# Antibody substitutions at the surface of a BrnT family toxin

The target, a BrnT family toxin from unclassified Candidatus Melainabacteria: MFYHEFEWDDGNEPKVSIRASLEEVESAFYDRKKKTLRTYFNRYEMYARTGSGRYLFVVYQRKAGGIIRVISVRNMTRNNKRYYRRK

The starting antibody Fv: VH: EVQLVESGAEVKKPGSSVKVSCMASGGKSRSLGASWVRQAPGQGLEWMGGINLKLGIANYAQKFQGRVTITADASTSTVYMELSSLRSEDTAVYYCARYFSDGSDDEDGEVMLVWGQGTTVTVSS VL: QSALTQPASLSGSPGQSITISCSGSSSDIGDDGSFSWYQQHPGKAPKLIIYDVNKRPSGVSDRLSGSKSGTTASLTISGLQAEDEADYYCSSMLEGFTEVFGGGTKLTVL

In silico complex, binder last:
Amino acid sequence: MFYHEFEWDDGNEPKVSIRASLEEVESAFYDRKKKTLRTYFNRYEMYARTGSGRYLFVVYQRKAGGIIRVISVRNMTRNNKRYYRRK
Amino acid sequence: EVQLVESGAEVKKPGSSVKVSCMASGGKSRSLGASWVRQAPGQGLEWMGGINLKLGIANYAQKFQGRVTITADASTSTVYMELSSLRSEDTAVYYCARYFSDGSDDEDGEVMLVWGQGTTVTVSS
Amino acid sequence: QSALTQPASLSGSPGQSITISCSGSSSDIGDDGSFSWYQQHPGKAPKLIIYDVNKRPSGVSDRLSGSKSGTTASLTISGLQAEDEADYYCSSMLEGFTEVFGGGTKLTVL
Repeated sequence: MFYHEFEWDDGNEPKVSIRASLEEVESAFYDRKKKTLRTYFNRYEMYARTGSGRYLFVVYQRKAGGIIRVISVRNMTRNNKRYYRRK
Repeated sequence: EVQLVESGAEVKKPGSSVKVSCMASGGKSRSLGASWVRQAPGQGLEWMGGINLKLGIANYAQKFQGRVTITADASTSTVYMELSSLRSEDTAVYYCARYFSDGSDDEDGEVMLVWGQGTTVTVSS
Repeated sequence: QSALTQPASLSGSPGQSITISCSGSSSDIGDDGSFSWYQQHPGKAPKLIIYDVNKRPSGVSDRLSGSKSGTTASLTISGLQAEDEADYYCSSMLEGFTEVFGGGTKLTVL
């Protein structure tokens, strides 16, 4: 069993919390059907469902020691959901 | 050790289209995505569009929306940019910039950015 | 019309340090504030010199360093040399391989 560690501060918490509670965003990282795409360097785009069943698109960075810094969160578009549901 | 080969220089008439190719060779790196960036004579770098190669979804700068199409052919490791309705101000060097990962899966490894040497497109009246 | 503002030109003397600024609004940079810097000599393709604000690719001199404060990135070149004379572009990275470039800075070494 593993646990994710998250970095929250005044730089990301306010803008993310407008879209979803921090607890809800963190729950999405435990979705066993999530899809994650690497884009730039240490930056990732994740398609995942929350514990409550919301469909989220999450942009995050992976910091030293595997710490996750969430950058932005939004609901999946219809095309995003189609990608998420593949196989 | 990945190398990019862009297609050769082109001279085009106004109103026509151009399609530039960018083929990757060498190495065993995972292809992540690509950007097309142009530079008119004496001007700065201008992002035209990019593509996520796993999704096959492209995004374009508003200035080029409707005139540019970015596509890819995974079987040949080639990315294309097609610009239509050419005008004299489209005279520029067109660069591809491609992102690769040397990791064993989607979440590991170092990301490498490789630039093509550029393709000169001249639109003459 | 660049979303990122750089000075159009800067100059410095051999041996000095110089800093190139790159500013954008929070709405124009995307949410992560991740910046890259490119160096371009005449007739050549751009070369990545800094990524992720302050990281150098292999083969890039440690005289080049990057930093960020808020939505302003800075590239510092210490111990200026003639070969540092080039155009420098900052960029900000957005989702889906979307990228925004600054207008560029022509650096002259006098």

The site spans several target strands rich in arginine and tyrosine, together with the loop bearing Phe41. Antibody residues are labelled VH or VL and numbered sequentially along each chain; unlabelled residues belong to the target. All structures and binding outcomes are computational predictions, and none has been measured. Each candidate is built on the best design so far, the baseline, and compared with it.

## The Tyr40–Phe41 patch and surrounding loops

VH Y99L with VL M93I likely makes the binder neither tighter nor looser. VH Tyr99 and VL Met93 both lie against Tyr40 and Phe41, whereas their replacements reach only Tyr40, and the backbone hydrogen bond from VL 93 to Arg43 disappears. Aliphatic side chains seem adequate here, and the baseline stands.

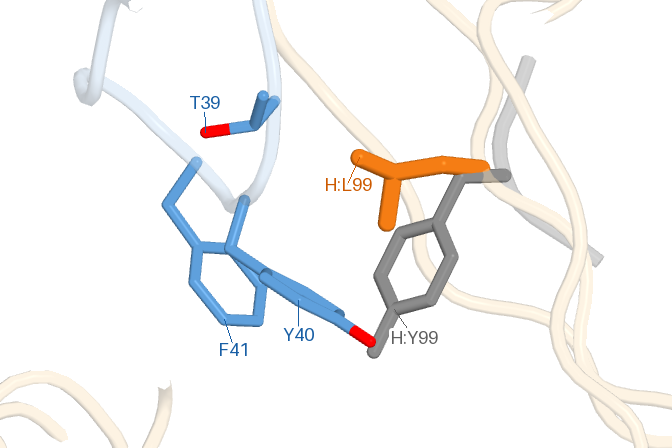
VH Y99L beside Thr39, Tyr40 and Phe41, with the old side chain gray, the new one orange and target residues blue. Dashes in these pictures mark polar contacts in a single prediction; a bond that most other predictions lack is treated as absent in the text.

With VL D31I and D32G, predicted binding is preserved. Both aspartates rest against Ile71, and VL Asp32 forms a salt bridge with Arg43; their replacements only graze the target. These contacts appear dispensable at this stage, but the pair is not adopted.

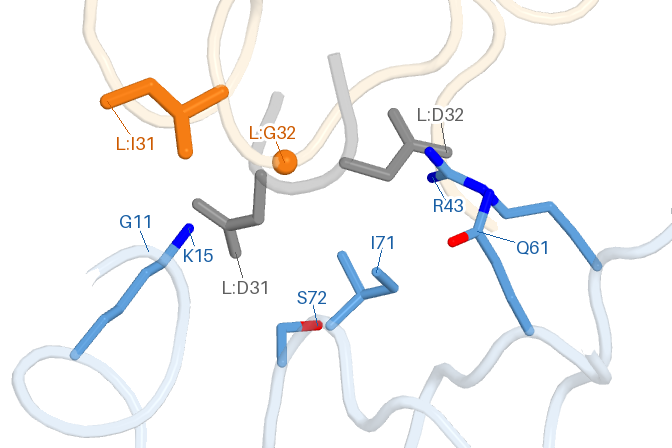
VL D31I and D32G near Lys15, Arg43 and Ile71.

For VH L55Q with VL E99R, modelled binding is steady, although the antibody docks differently. VH 55 exchanges nonpolar contact with Leu37 and Tyr83 for a hydrogen bond to Glu26, while VL 99 leaves the edge of Tyr40 to bond with the Gly65 backbone. The changed pose says little about the original site, and the baseline is retained.

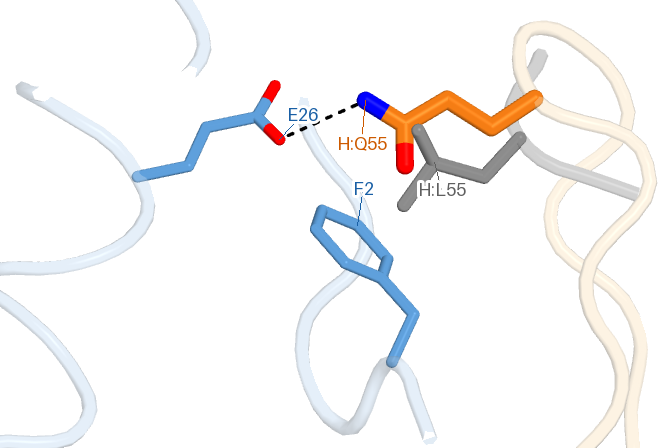
VH L55Q near Phe2 and Glu26, with the old binder laid onto the new pose.

Carrying VH L32P and VL D31Y, the next candidate is predicted to bind far more loosely. In the baseline, VH Leu32 skirts Arg38 and Thr39, and VL Asp31 meets Ile71. Proline may distort CDR-H1, or tyrosine may crowd its surroundings, but no reliable placement emerges to show either.

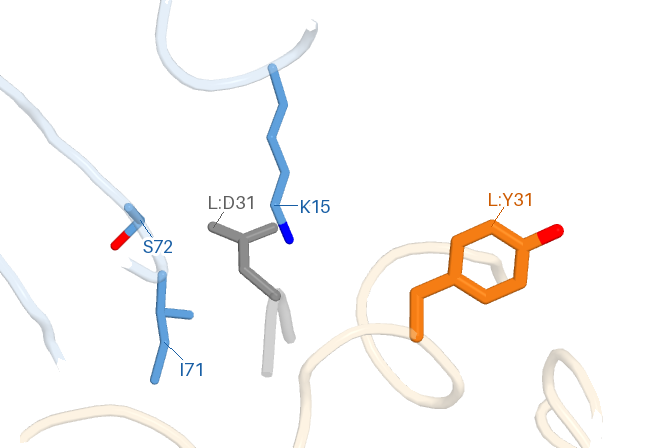
VL D31Y near Lys15, Ile71 and Ser72, with the variant laid onto the earlier design's pose.

VH V111I with VL G96Y likely makes a much looser binder. VH Val111 sits against Arg38 and Phe41, and the VL Gly96 backbone bonds to Glu45. Both substitutions add bulk at close contacts, so crowding is plausible, though the variant's position is too uncertain to confirm it.

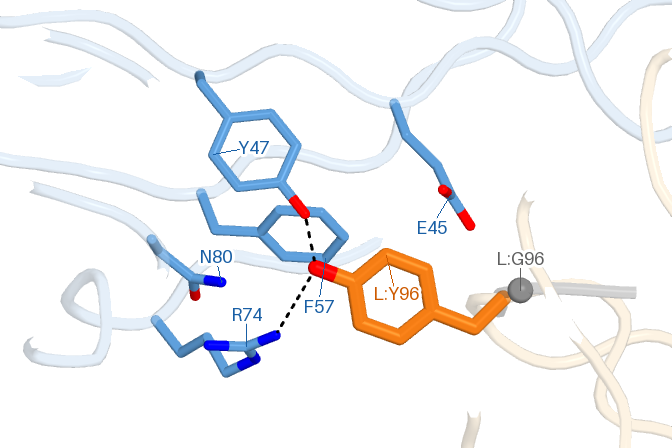
VL G96Y among Glu45, Tyr47, Phe57 and Arg74.

With VH G109A and VL D32G, predicted binding is diminished, and the docking is uncertain. VH Gly109 offers a backbone hydrogen bond to Arg38, while VL Asp32 engages Arg43 and Ile71. Since VL D32G was tolerated earlier, suspicion falls on the alanine, which may restrict a backbone shape available to glycine.

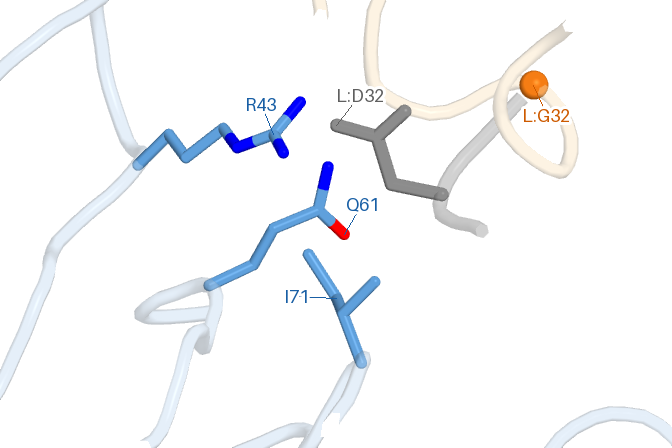
VL D32G near Arg43, Gln61 and Ile71, with the variant laid onto the earlier design's pose.

For VH L32K and D106E with VL L94N, computed binding is much lower. All three original residues are peripheral, the VH pair near Arg38 and VL Leu94 near Tyr40 and Arg43. Lysine could repel Arg38, but without a dependable model of the complex the loss is unexplained.

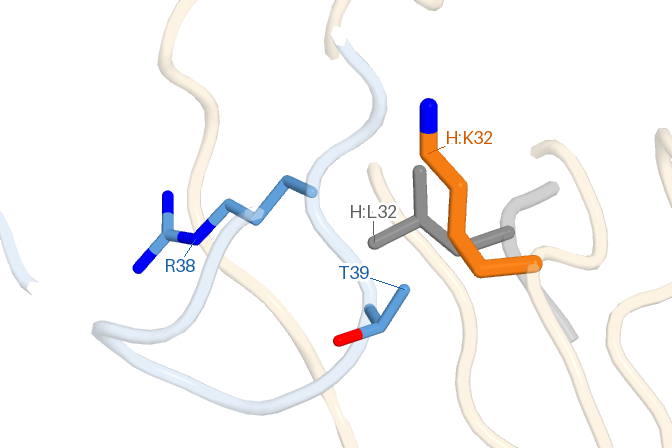
VH L32K beside Arg38 and Thr39.

The candidate bearing VH K54I and VL D31G is expected to bind more loosely. The substitutions replace residues touching Leu37 and Ile71, respectively. No trustworthy pose results, so their effects cannot be separated, and the starting design remains the baseline.

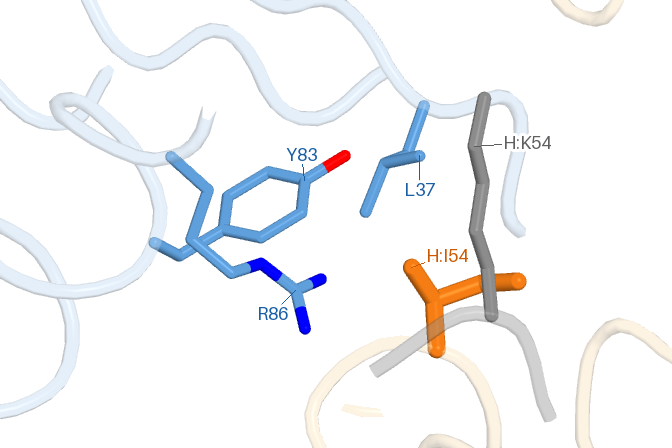
VH K54I near Leu37, Tyr83 and Arg86.

## CDR-H3 beside Tyr44 and Arg62

VH E107L likely makes the binder tighter and becomes the baseline. Leucine gives up the glutamate's salt bridge with Arg62, but keeps its contact with Thr36 and Tyr44 and its backbone hydrogen bonds to Tyr44 and Arg62. Its backbone also gains a bond to Arg38, while that of VL Met93 releases Arg43. As the only substitution, it earns the credit: nonpolar packing apparently suits this spot better than charge pairing.

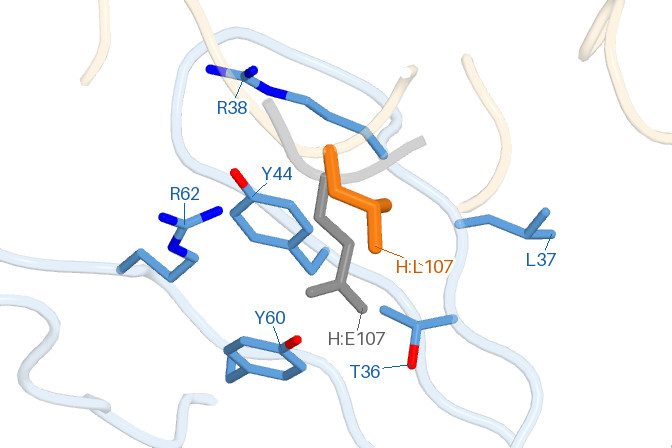
VH E107L among Thr36, Arg38, Tyr44 and Arg62.

With VH L107N and VL G33E, predicted binding is diminished. Asparagine only brushes Tyr44 and Arg62, losing the leucine's packing and backbone bonds, and CDR-L3 loses contacts with Tyr40 and Phe41. VL 33 remains marginal to Arg43. The shorter, polar side chain at VH 107 is the likelier cause, and leucine stays.

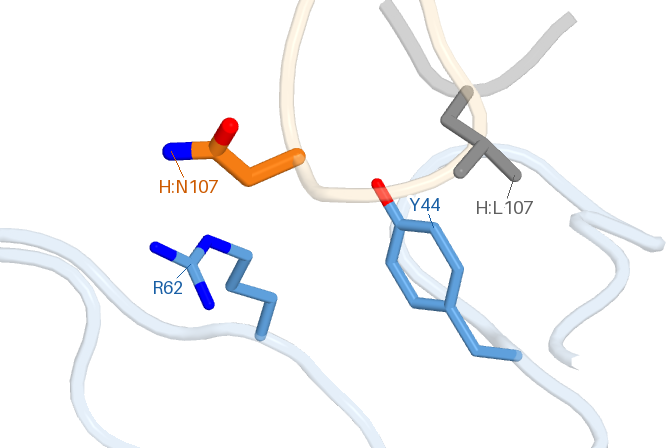
VH L107N beside Tyr44 and Arg62, with the old binder laid onto the new pose.

## The light-chain loops from Lys15 to Glu45

For VH S101V with VL M93Y and G96S, modelled binding is higher, and all three are carried forward. VL Tyr93 keeps contact with Tyr40, trades Phe41 for Arg43, and restores the backbone bond to Arg43. VL Ser96 adds a side-chain hydrogen bond to Glu45 alongside the backbone one, suggesting room for a small polar group. VH 101 still only skims Arg38, so the VL changes offer the readier explanation, though neither is isolated.

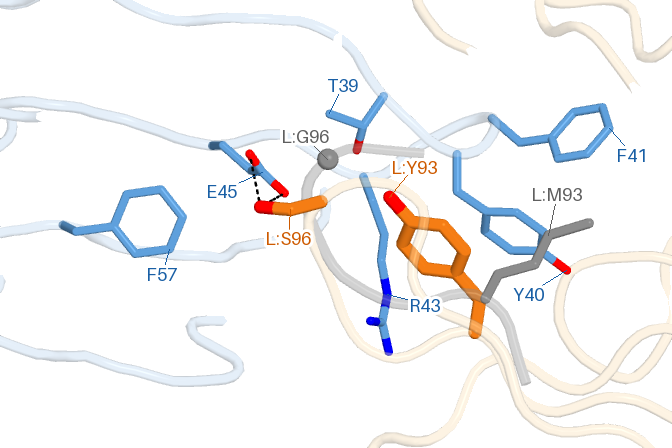
VL M93Y and G96S near Tyr40, Phe41, Arg43 and Glu45.

With VL G30D and G33S added, the antibody is predicted to bind more tightly, giving a new baseline. VL Asp30 turns a glancing approach to Lys15 into a salt bridge, while VL 33 stays at the fringe of Arg43. The new charge pair may outweigh the hydrogen bonds to Arg43 lost by VL Ser34 and Leu94.

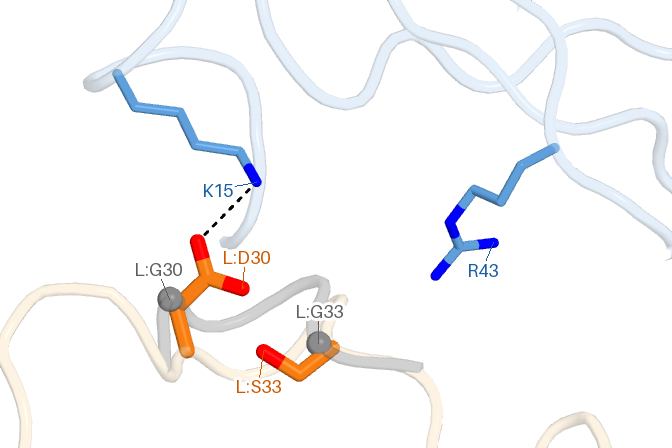
VL G30D and G33S near Lys15 and Arg43.

VH Y99L with VL S34D likely makes a tighter binder, and both are adopted. This time VH Leu99 retains both Tyr40 and Phe41. VL 34 eases away from Tyr40, and neighbouring VL residues lose hydrogen bonds to it, while VL Tyr93 now lies against Thr39 and bonds to its side chain and backbone. The gain may therefore come indirectly, through a better-seated VL Tyr93.

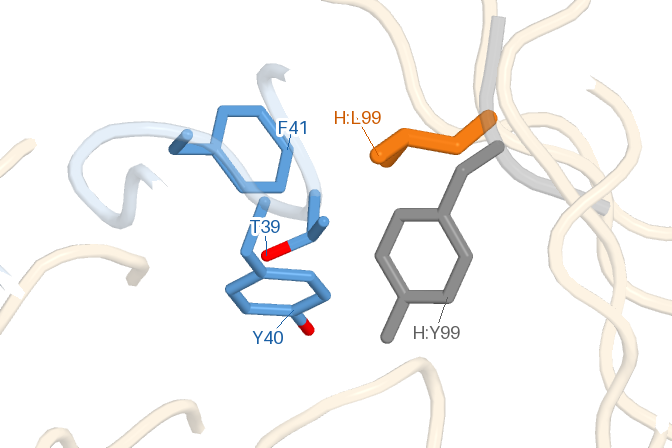
VH Y99L beside Thr39, Tyr40 and Phe41.

## Contacts around Thr39 and the basic residues

With VL Y93W and E95R, predicted binding is greatly diminished. Tryptophan still covers Thr39 and Tyr40 and bonds to the Thr39 backbone, but loses the Thr39 side-chain bond and the Arg43 contact. Arginine at VL 95 breaks the salt bridge with Arg74 and may repel it. VL Ser96 also loses its side-chain bond to Glu45.

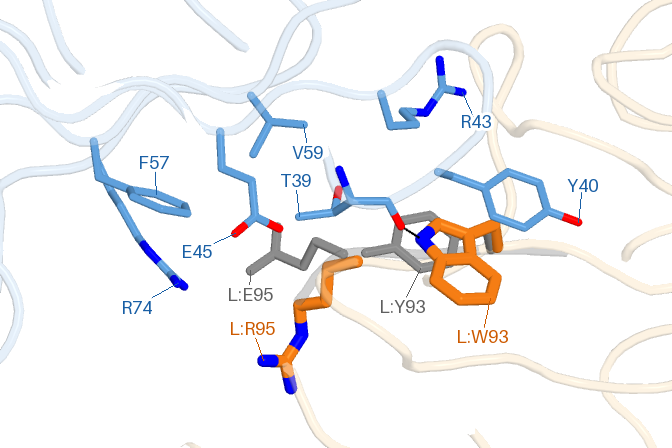
VL Y93W and E95R near Thr39, Tyr40, Arg43 and Arg74.

For VL Y93S with E95N, computed binding is far lower. Serine touches only Tyr40, its hydroxyl presumably too close to the backbone to replace tyrosine's. Neutral asparagine forfeits the Arg74 salt bridge, and the VL Ser96 side chain again releases Glu45. Charge reversal is thus unnecessary for a large predicted loss in this loop.

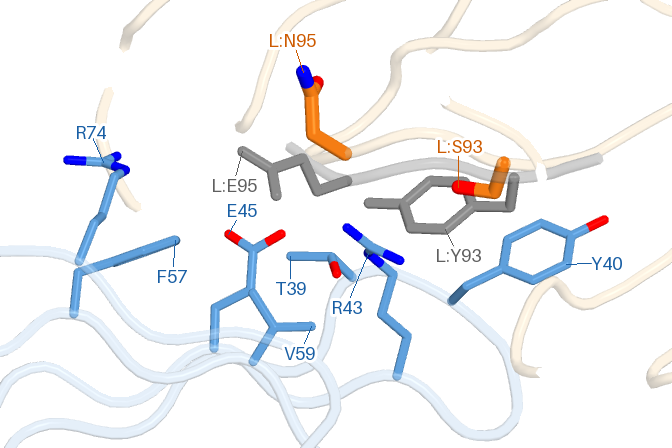
VL Y93S and E95N near Thr39, Tyr40, Glu45 and Arg74.

The candidate combining VH D108Y and V111Q with VL D32G is expected to bind much more loosely. VH Tyr108 merely leans on Arg62 where aspartate formed a salt bridge. VL Asp32, which by now pairs with Lys15 and Arg69, loses those links and its backbone bond to Arg43. VH Gln111 keeps valine's contacts and bonds to the Thr39 and Phe41 backbone, apparently too little to offset the missing acidic groups.

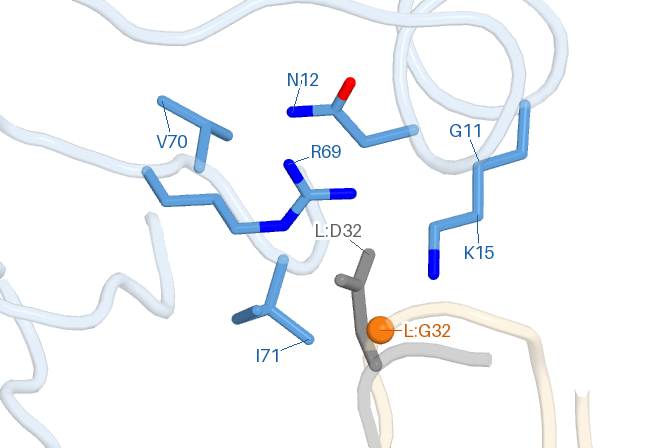
VL D32G near Lys15, Arg69 and Ile71.

VH V101A with VL Y93P and S96G likely makes a looser binder. VL Pro93 retains Tyr40 but abandons Thr39 and Arg43, and VL Gly96 holds Glu45 through its backbone alone. VH Ala101 loses an already faint contact with Arg38. The lost hydroxyl groups plausibly contribute, as may proline's constraint on the loop.

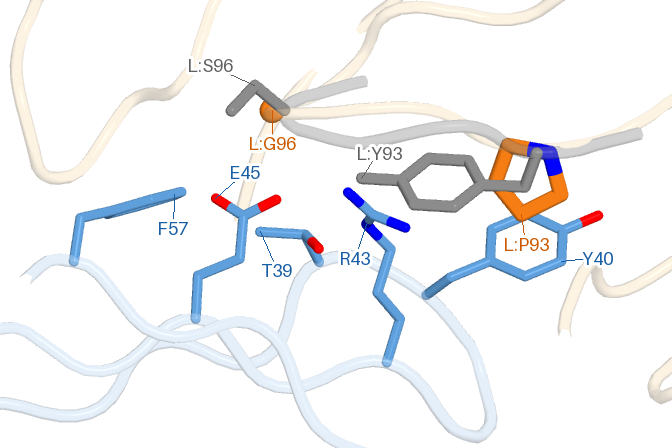
VL Y93P and S96G near Thr39, Tyr40, Arg43 and Glu45.

With VL Y51M and Y93F, predicted binding is sharply diminished. VL Met51, in the framework, still meets Phe41. VL Phe93 preserves the ring's contacts with Thr39, Tyr40 and Arg43 but cannot hydrogen-bond to Thr39. This points to the tyrosine hydroxyl, although losing the ring at VL 51 may also matter.

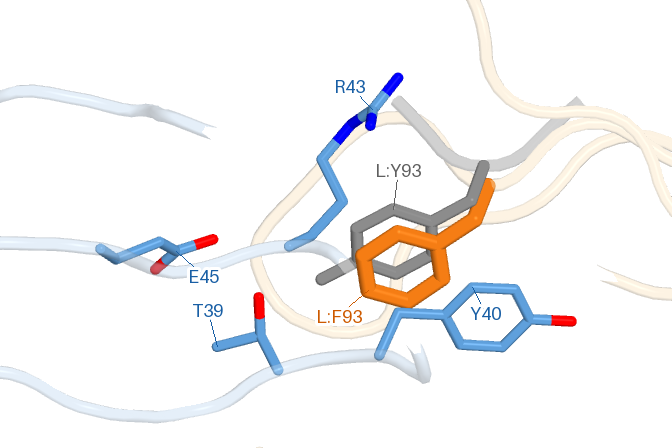
VL Y93F among Thr39, Tyr40, Arg43 and Glu45.

## The assembled interface

The best design carries VH Y99L, S101V and E107L with VL G30D, G33S, S34D, M93Y and G96S. It is predicted to bind far better than the starting antibody, with a confidently modelled interface.

Its sequence: VH: EVQLVESGAEVKKPGSSVKVSCMASGGKSRSLGASWVRQAPGQGLEWMGGINLKLGIANYAQKFQGRVTITADASTSTVYMELSSLRSEDTAVYYCARLFVDGSDDLDGEVMLVWGQGTTVTVSS VL: QSALTQPASLSGSPGQSITISCSGSSSDIDDDSDFSWYQQHPGKAPKLIIYDVNKRPSGVSDRLSGSKSGTTASLTISGLQAEDEADYYCSSYLESFTEVFGGGTKLTVL

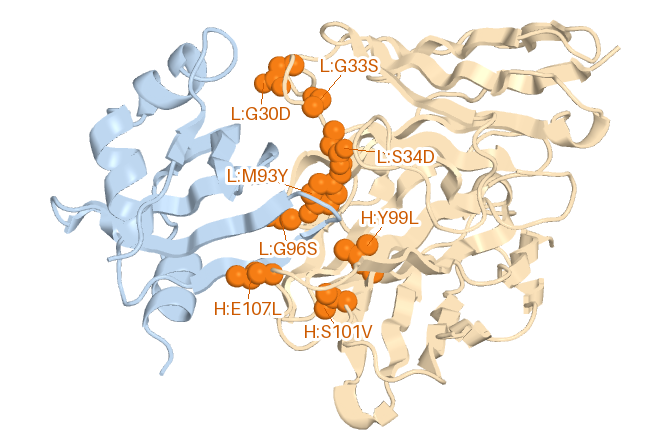
The final complex, with the target pale blue, the binder pale orange and side chains that differ from the start as orange spheres.

The predictions favor nonpolar cover for Tyr40 and Phe41, supplied by VH Leu99, Val111 and Leu113 and VL Leu48 and Tyr51. Tyrosine is preferred at VL 93, where it both contacts Tyr40 and Arg43 and hydrogen-bonds to Thr39. Leucine at VH 107, against Thr36 and Tyr44, is the one gain traced to a single substitution, and the surrounding CDR-H3 backbone, including VH Gly109, holds Arg38.

Around this centre, the models favor acidic partners for the target's basic residues: VL Asp30 and Asp32 for Lys15, VL Asp32 for Arg69, VL Glu95 for Arg74 and VH Asp108 for Arg62. A small hydrogen-bonding residue at VL 96 suits Glu45. On evidence drawn from combined substitutions, the changes to avoid are removing these established salt bridges, replacing VL Tyr93, adding bulk at VL 96 or VH 109, and placing a short polar residue at VH 107.